# Shaping an antibody against a Rerduovirus AAA-ATPase

The target is an AAA-ATPase from Rerduovirus, possibly just one domain of it. The site combines strands and loops, with hydrophobic side chains lying among charged ones.

Target sequence: MSIAEAGDKVVILENNIGTPEGLIGTVVKRLGAVGFTRIEVPHHGAWLYAVTEFQRLNVGDKVRVLENPIGAPEGYVFEITDTSSESFIGITVEGDHFPMRPEELEVVS

Starting antibody Fv: VH: QVQLVQSGAEVKKPGASVKVSCKGSGYTFTDNFIHWVRQAPGQRLEWIGEIDPFDGDTKYNQKFKGRVTLTVDISASTAYMELSSLRSEDTAVYYCARPQYDVEDKSYYWIWGQGTLVTVSS VL: DVVMTQSPLSLPVTPGEPASISCRSSQSLVGDNGYTQFNWYLQKPGQSPQLLIYGVSNRFSGVPDRFSGSGSGTDFTLKISRVEAEDVGVYYCMQANDDRVTFGQGTKVEIK

Predicted complex (target, then binder):
Amino acid sequence: MSIAEAGDKVVILENNIGTPEGLIGTVVKRLGAVGFTRIEVPHHGAWLYAVTEFQRLNVGDKVRVLENPIGAPEGYVFEITDTSSESFIGITVEGDHFPMRPEELEVVS
Amino acid sequence: QVQLVQSGAEVKKPGASVKVSCKGSGYTFTDNFIHWVRQAPGQRLEWIGEIDPFDGDTKYNQKFKGRVTLTVDISASTAYMELSSLRSEDTAVYYCARPQYDVEDKSYYWIWGQGTLVTVSS
Amino acid sequence: DVVMTQSPLSLPVTPGEPASISCRSSQSLVGDNGYTQFNWYLQKPGQSPQLLIYGVSNRFSGVPDRFSGSGSGTDFTLKISRVEAEDVGVYYCMQANDDRVTFGQGTKVEIK
């Protein structure tokens, strides 16, 4: 149910690495000995996270735009509508679909 | 509650194969790796290998590579360890185990099956 | 592979006295993520291994407080403050910080 496999998008939670909560990463692989998961997070590298330090990114999750390539007002929150693409995360902005890169978003809820 | 229940004791002749089962319950079987460990009489614990039930990916202690095969049956929530070309020195108790995370202590430990005695004798 | 070396291998004890077991790893067990996955197990005669200490120093549920673990990096210690007769058996250290799992040789604790 909550399993995250290689290629899945995840949101970073409170963690021992120091990666800010809410950033979006991609699972590289699961490690079997103790259940750590290697997750690559843009600009933060690929580290091992415990099972409580991330969760799967879901349609309906709320995000804020970090690099603001779409010109949104500061502090605006958008809804994720598509997580199926390898490279992009779909959000809806005023009824229109926008493909965003993981590093352009931060989960806020 | 999380449990791993293993198949019963086996008596085998040299040269035969044995297949030990490990049924997981109380959790989603594909969420956690299954490890196999053995202990010959009077000897130390020895890690055999691991399998990810999600995709069947395996890793083996090199000592056993070529003679051991780990598999899973997801629909039965059961992992299997098969050891071929048995010799008397393969007489041991074989254990399965899975990791468990403790959130408060931020640490993993293993939950173990009860063990399966395999005796190889002429 | 990470080699785990226990000492002593045999530890005769008198009930009521303290006991100490060392485990040394061939490389640091502190992972990139800052975690150290190092455990102590007790195997009583005829039984499967039972967990005593996980994550270096955390006592597992139901383990008496006379057991304590400490250490870091490559050097780890299990202490029993007052040995009791039910503490006899073989003690194992275990590391699982990489994709490989290894055990120490075991320390046999017995009443002298």

H: and L: mark heavy and light chain residues, numbered sequentially along each chain, while target residues carry no prefix. Every structure and every shift in binding here comes from calculation, unchecked by experiment.

## 1. H:F54→Y

In CDR-H2, H:F54 rests against the target's I3 and E5. What does adding a hydroxyl with H:F54→Y do?

Predicted affinity is essentially unchanged, so the starting design remains the running best. Tyrosine touches the same pair, and its hydroxyl seems to add nothing.

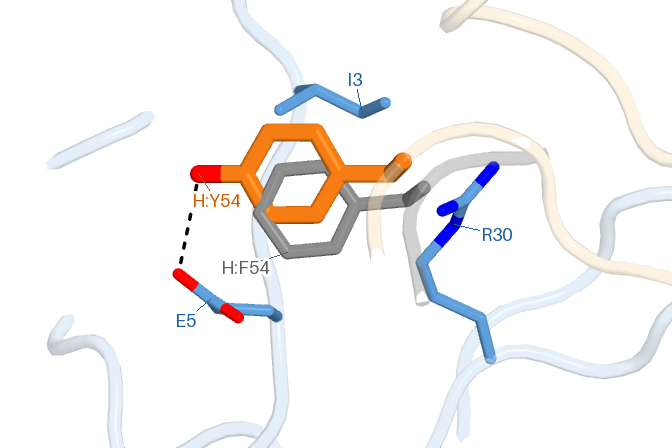
H:F54→Y near I3, E5 and R30, with the old side chain gray, the new one orange and target residues blue. Here and below, any dashes link polar atoms that lie close in one sampled model; the description keeps to bonds found in a majority of the models.

## 2. H:F54→I

Does that contact with I3 and E5 need a ring, which H:F54→I takes away?

The calculation is indifferent, and phenylalanine stays. Isoleucine reaches both residues, suggesting that a branched hydrophobic group serves about as well.

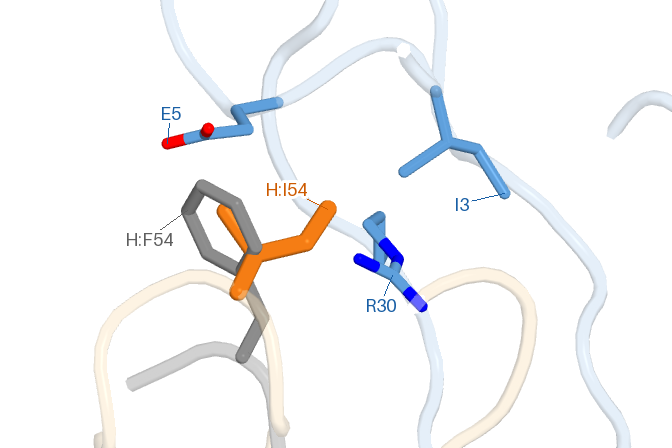
H:F54→I beside I3, E5 and R30.

## 3. H:T30→W

H:T30 in CDR-H1 only grazes I3 and R30. What happens when H:T30→W puts a large ring there?

Predicted affinity is far lower, and the change is dropped. No reliable bound structure emerges, so crowding by the indole is only a guess.

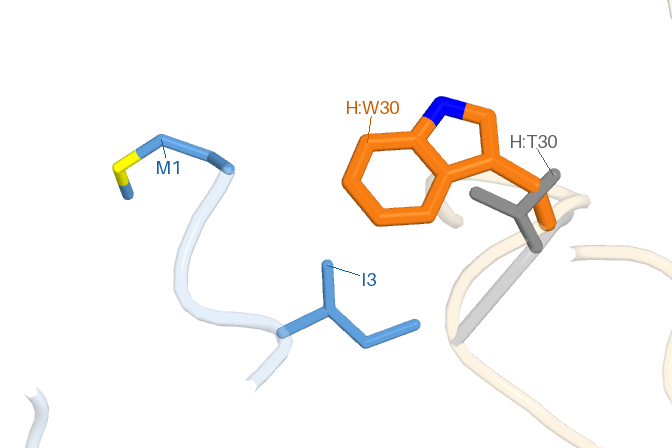
H:T30→W laid onto the earlier design's pose, near M1 and I3.

## 4. L:N33→I

In CDR-L1, L:N33 lies against I17 and L48, hydrogen-bonds to the L48 backbone, and bonds to N16 through its own backbone. How does L:N33→I fare among those neighbors?

It is strongly disfavored by the calculation, and asparagine stays. The variant cannot be placed with confidence, but isoleucine lacks the amide that probably anchors this loop to L48.

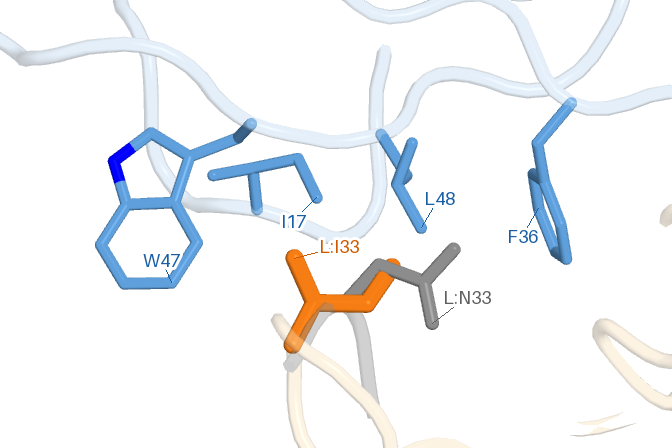
L:N33→I among I17, F36, W47 and L48.

## 5. L:N33→M

Would a flexible, unbranched side chain, L:N33→M, behave differently where asparagine meets I17 and L48?

Again predicted affinity decreases sharply, with no trustworthy pose, and the change is discarded. Two hydrophobic shapes fail alike, which points to a need for asparagine's hydrogen bonding or compact size.

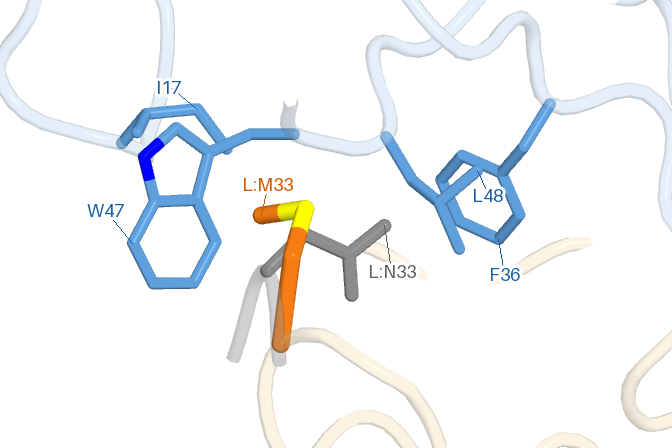
L:N33→M among I17, F36, W47 and L48.

## 6. H:H35→Q

H:H35 in CDR-H1 hydrogen-bonds to the G32 backbone and touches A33. What follows when H:H35→Q trades its ring for an amide?

Predicted affinity increases, making this the running best. Glutamine keeps both contacts. Elsewhere, L:D99 gains a salt bridge to K29 and L:D32 meets L48, while some packing against L31, G32 and E53 disappears. The local contacts do not explain the gain, though a flexible amide may let the interface settle differently.

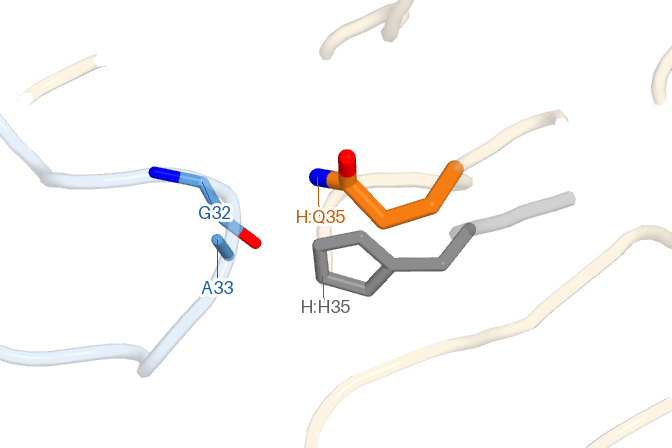
H:H35→Q beside G32 and A33.

## 7. L:G31→Y and L:D98→E

Neither L:G31 in CDR-L1 nor L:D98 in CDR-L3 touches the target steadily. What comes of enlarging both, with L:G31→Y and L:D98→E?

The pair is favored by the calculation and joins the running best. Tyrosine covers the hydrophobic L31, V34, F36 and L48. Glutamate, one carbon longer than aspartate, touches L31 and forms salt bridges with K29 and R38, as L:D99 gives up K29. Added reach plausibly helps, but neither change can be credited alone.

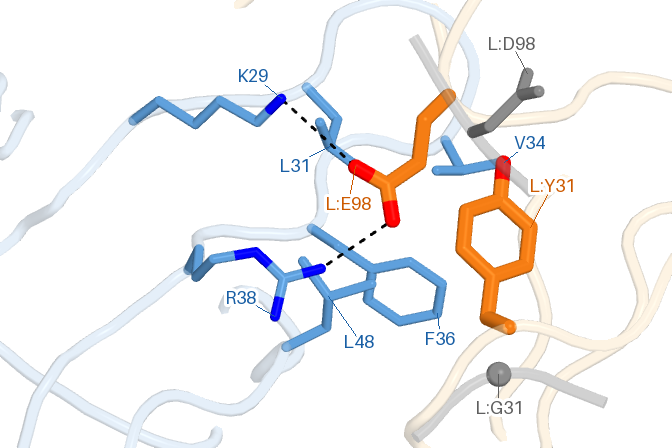
L:G31→Y and L:D98→E with K29, L31, V34, F36, R38 and L48.

## 8. H:Q100→S

H:Q100 in CDR-H3 has no lasting target contact. Does shortening it with H:Q100→S matter?

Predicted affinity holds level, and the change is not kept. Serine also makes no steady contact, and small rearrangements around N16 and F36 apparently balance out.

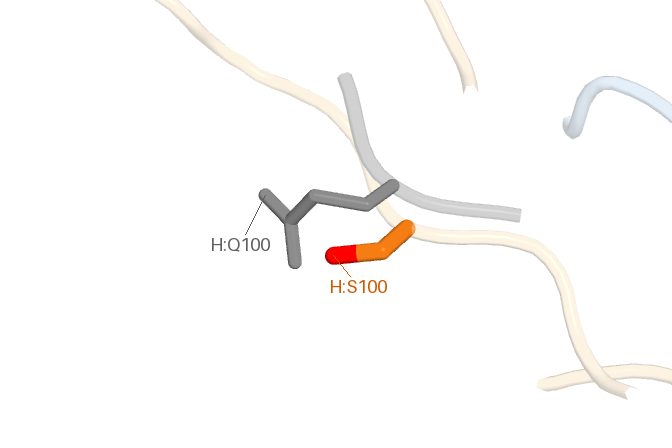
H:Q100→S, with no target residue close enough to draw.

## 9. H:Q35→H and H:F54→D

H:Q35 holds G32 and A33, while H:F54 touches I3 and E5. What results from combining the reversal H:Q35→H with H:F54→D?

Predicted affinity is lower, so the running best stands. Histidine bonds to the backbones of both G32 and A33, yet round 6 favors glutamine. Aspartate loses I3 and brings a negative charge near E5. Repulsion, the reversal or both could be responsible.

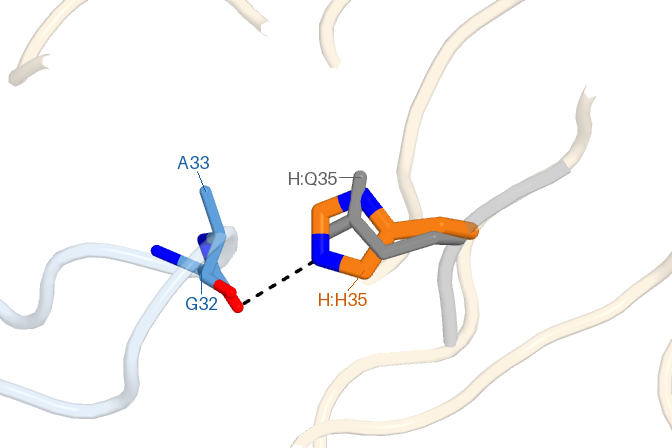
H:Q35→H beside G32 and A33.

## 10. H:P99→W and H:Q100→E

In CDR-H3, H:P99 sits against A33 and V34, while H:Q100 has no steady partner. How does the interface take H:P99→W with H:Q100→E?

Predicted affinity is higher, and both changes enter the running best. Tryptophan keeps A33 and V34 and extends to I3, G35 and V51, whereas glutamate merely brushes M1. Backbone hydrogen bonds also appear from H:T30 to R30 and from L:N33 to N16. Broader hydrophobic burial is the likely reason, although this round does not separate the two changes.

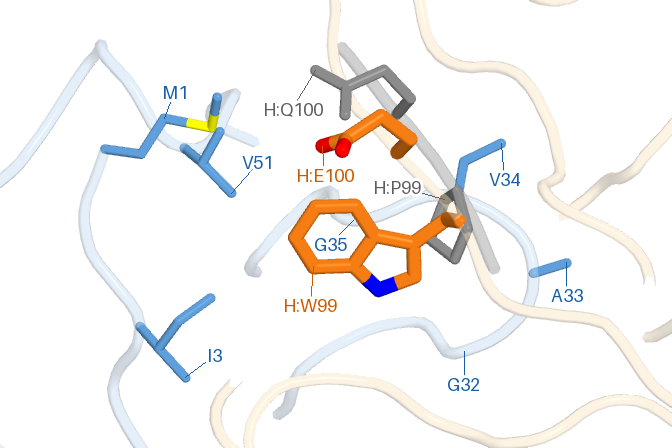
H:P99→W and H:Q100→E with M1, I3, G32, A33, V34, G35 and V51.

## 11. H:F54→Y and H:W99→V

H:F54 now touches E5, and H:W99 spans I3, A33, V34, G35 and V51. What do H:F54→Y and H:W99→V do together?

Predicted affinity decreases, and neither is kept. Tyrosine still meets E5, but valine reaches only A33 and V34. Since the same tyrosine is neutral in round 1, losing the indole's coverage is the more probable cause.

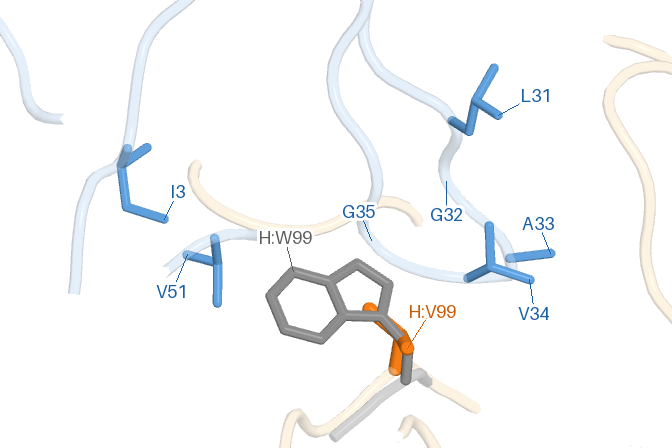
H:W99→V with I3, L31, G32, A33, V34, G35 and V51.

## 12. H:D52→G

H:D52 in CDR-H2 forms a salt bridge with R30 but also sits near the negative E5. What if H:D52→G removes the side chain?

Predicted affinity scarcely moves, and aspartate stays. Glycine has no steady contact, so the lost attraction and the relieved repulsion may roughly cancel.

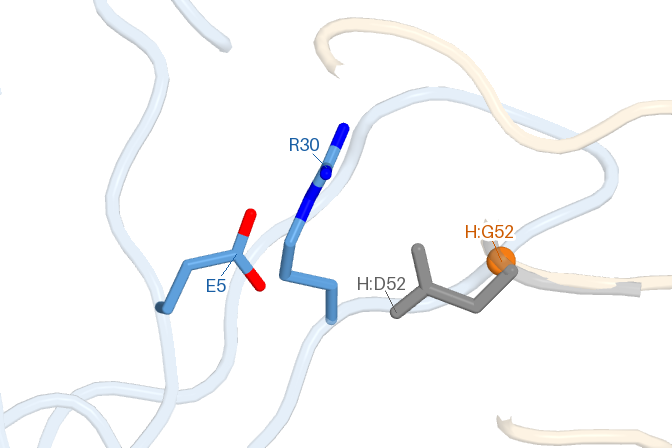
H:D52→G near E5 and R30.

## 13. L:Q37→F

L:Q37 in CDR-L1 leans on V34 and F36. How do these hydrophobic neighbors receive L:Q37→F?

The calculation shows no clear preference, leaving glutamine in place. Phenylalanine touches V34 but not F36, so the ring apparently finds no aromatic partner.

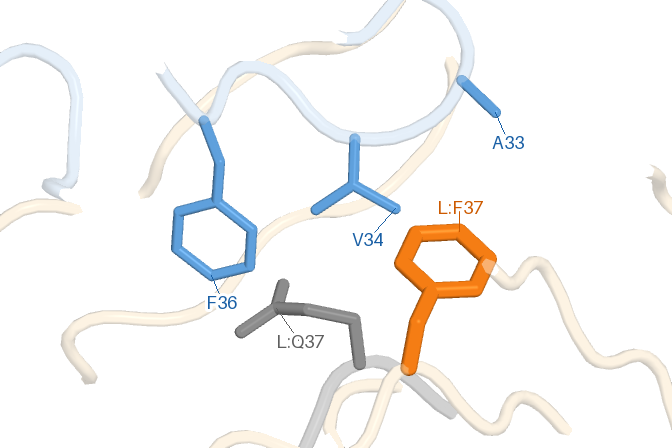
L:Q37→F beside A33, V34 and F36.

## 14. H:D52→Q

Back between R30 and E5, what does a neutral amide, H:D52→Q, accomplish?

Predicted affinity is about the same, and the running best stands. Glutamine gives up the R30 salt bridge and hydrogen-bonds to E5. As with glycine, the trade appears even.

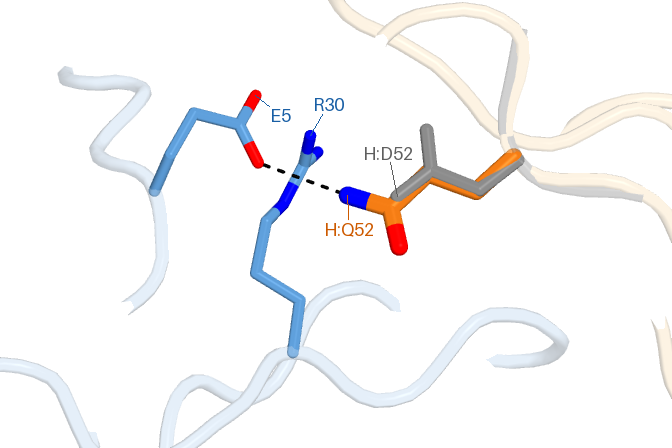
H:D52→Q near E5 and R30.

## 15. L:Q37→D

What about a shorter, charged residue, L:Q37→D, where glutamine meets V34 and F36?

There is no appreciable shift in predicted affinity, and glutamine is retained. Aspartate keeps only V34, as phenylalanine does, suggesting that this position contributes little specificity.

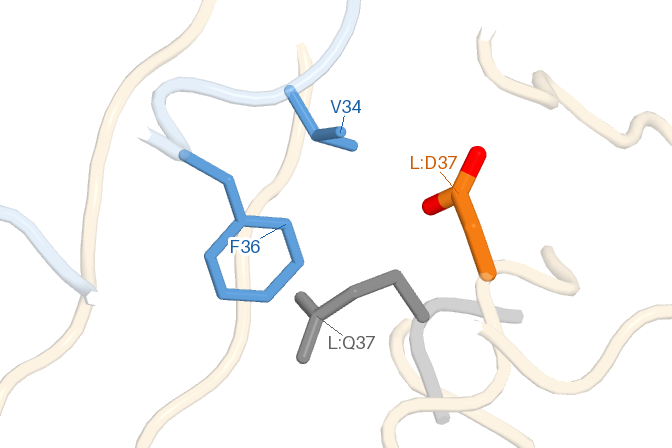
L:Q37→D beside V34 and F36.

## What does this target want?

The overall best design is that of round 10, carrying H:H35→Q, H:P99→W, H:Q100→E, L:G31→Y and L:D98→E. Its predicted affinity is far higher than the starting design's, and its interface is modelled with moderate confidence.

Final sequence: VH: QVQLVQSGAEVKKPGASVKVSCKGSGYTFTDNFIQWVRQAPGQRLEWIGEIDPFDGDTKYNQKFKGRVTLTVDISASTAYMELSSLRSEDTAVYYCARWEYDVEDKSYYWIWGQGTLVTVSS VL: DVVMTQSPLSLPVTPGEPASISCRSSQSLVYDNGYTQFNWYLQKPGQSPQLLIYGVSNRFSGVPDRFSGSGSGTDFTLKISRVEAEDVGVYYCMQANEDRVTFGQGTKVEIK

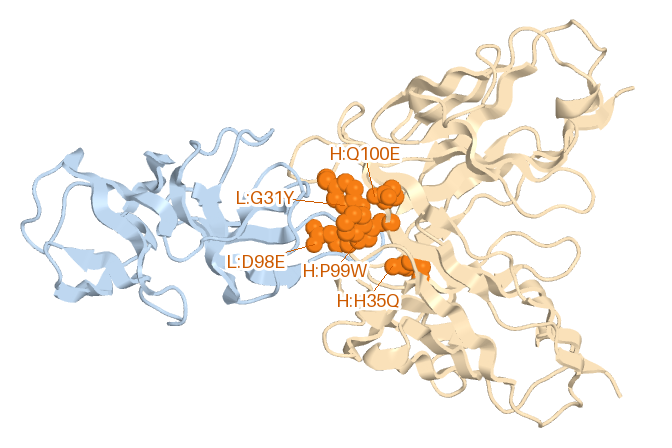
The final complex, with the target pale blue, the binder pale orange and side chains that differ from the start as orange spheres.

The predictions favor aromatic cover over the target's hydrophobic loop and its surroundings: H:W99 across I3, A33, V34, G35 and V51, and L:Y31 on F36 and L48. They also favor an acid long enough to reach K29 and R38, as L:E98 does. Each of these arrives in a pair, so individual credit is uncertain. H:Y101, H:Y108 and H:W110 contact the target in both the starting and final designs but are never varied.

Where H:Q35 and L:N33 bond to the target backbone, at G32 and L48, the predictions favor amides. H:D52 and L:Q37 tolerate the replacements tried, and H:F54 accepts tyrosine or isoleucine. The calculation argues against tryptophan in place of H:T30 and hydrophobic replacements for L:N33 and, less certainly, against shrinking H:W99 or replacing H:F54 with an acid beside E5.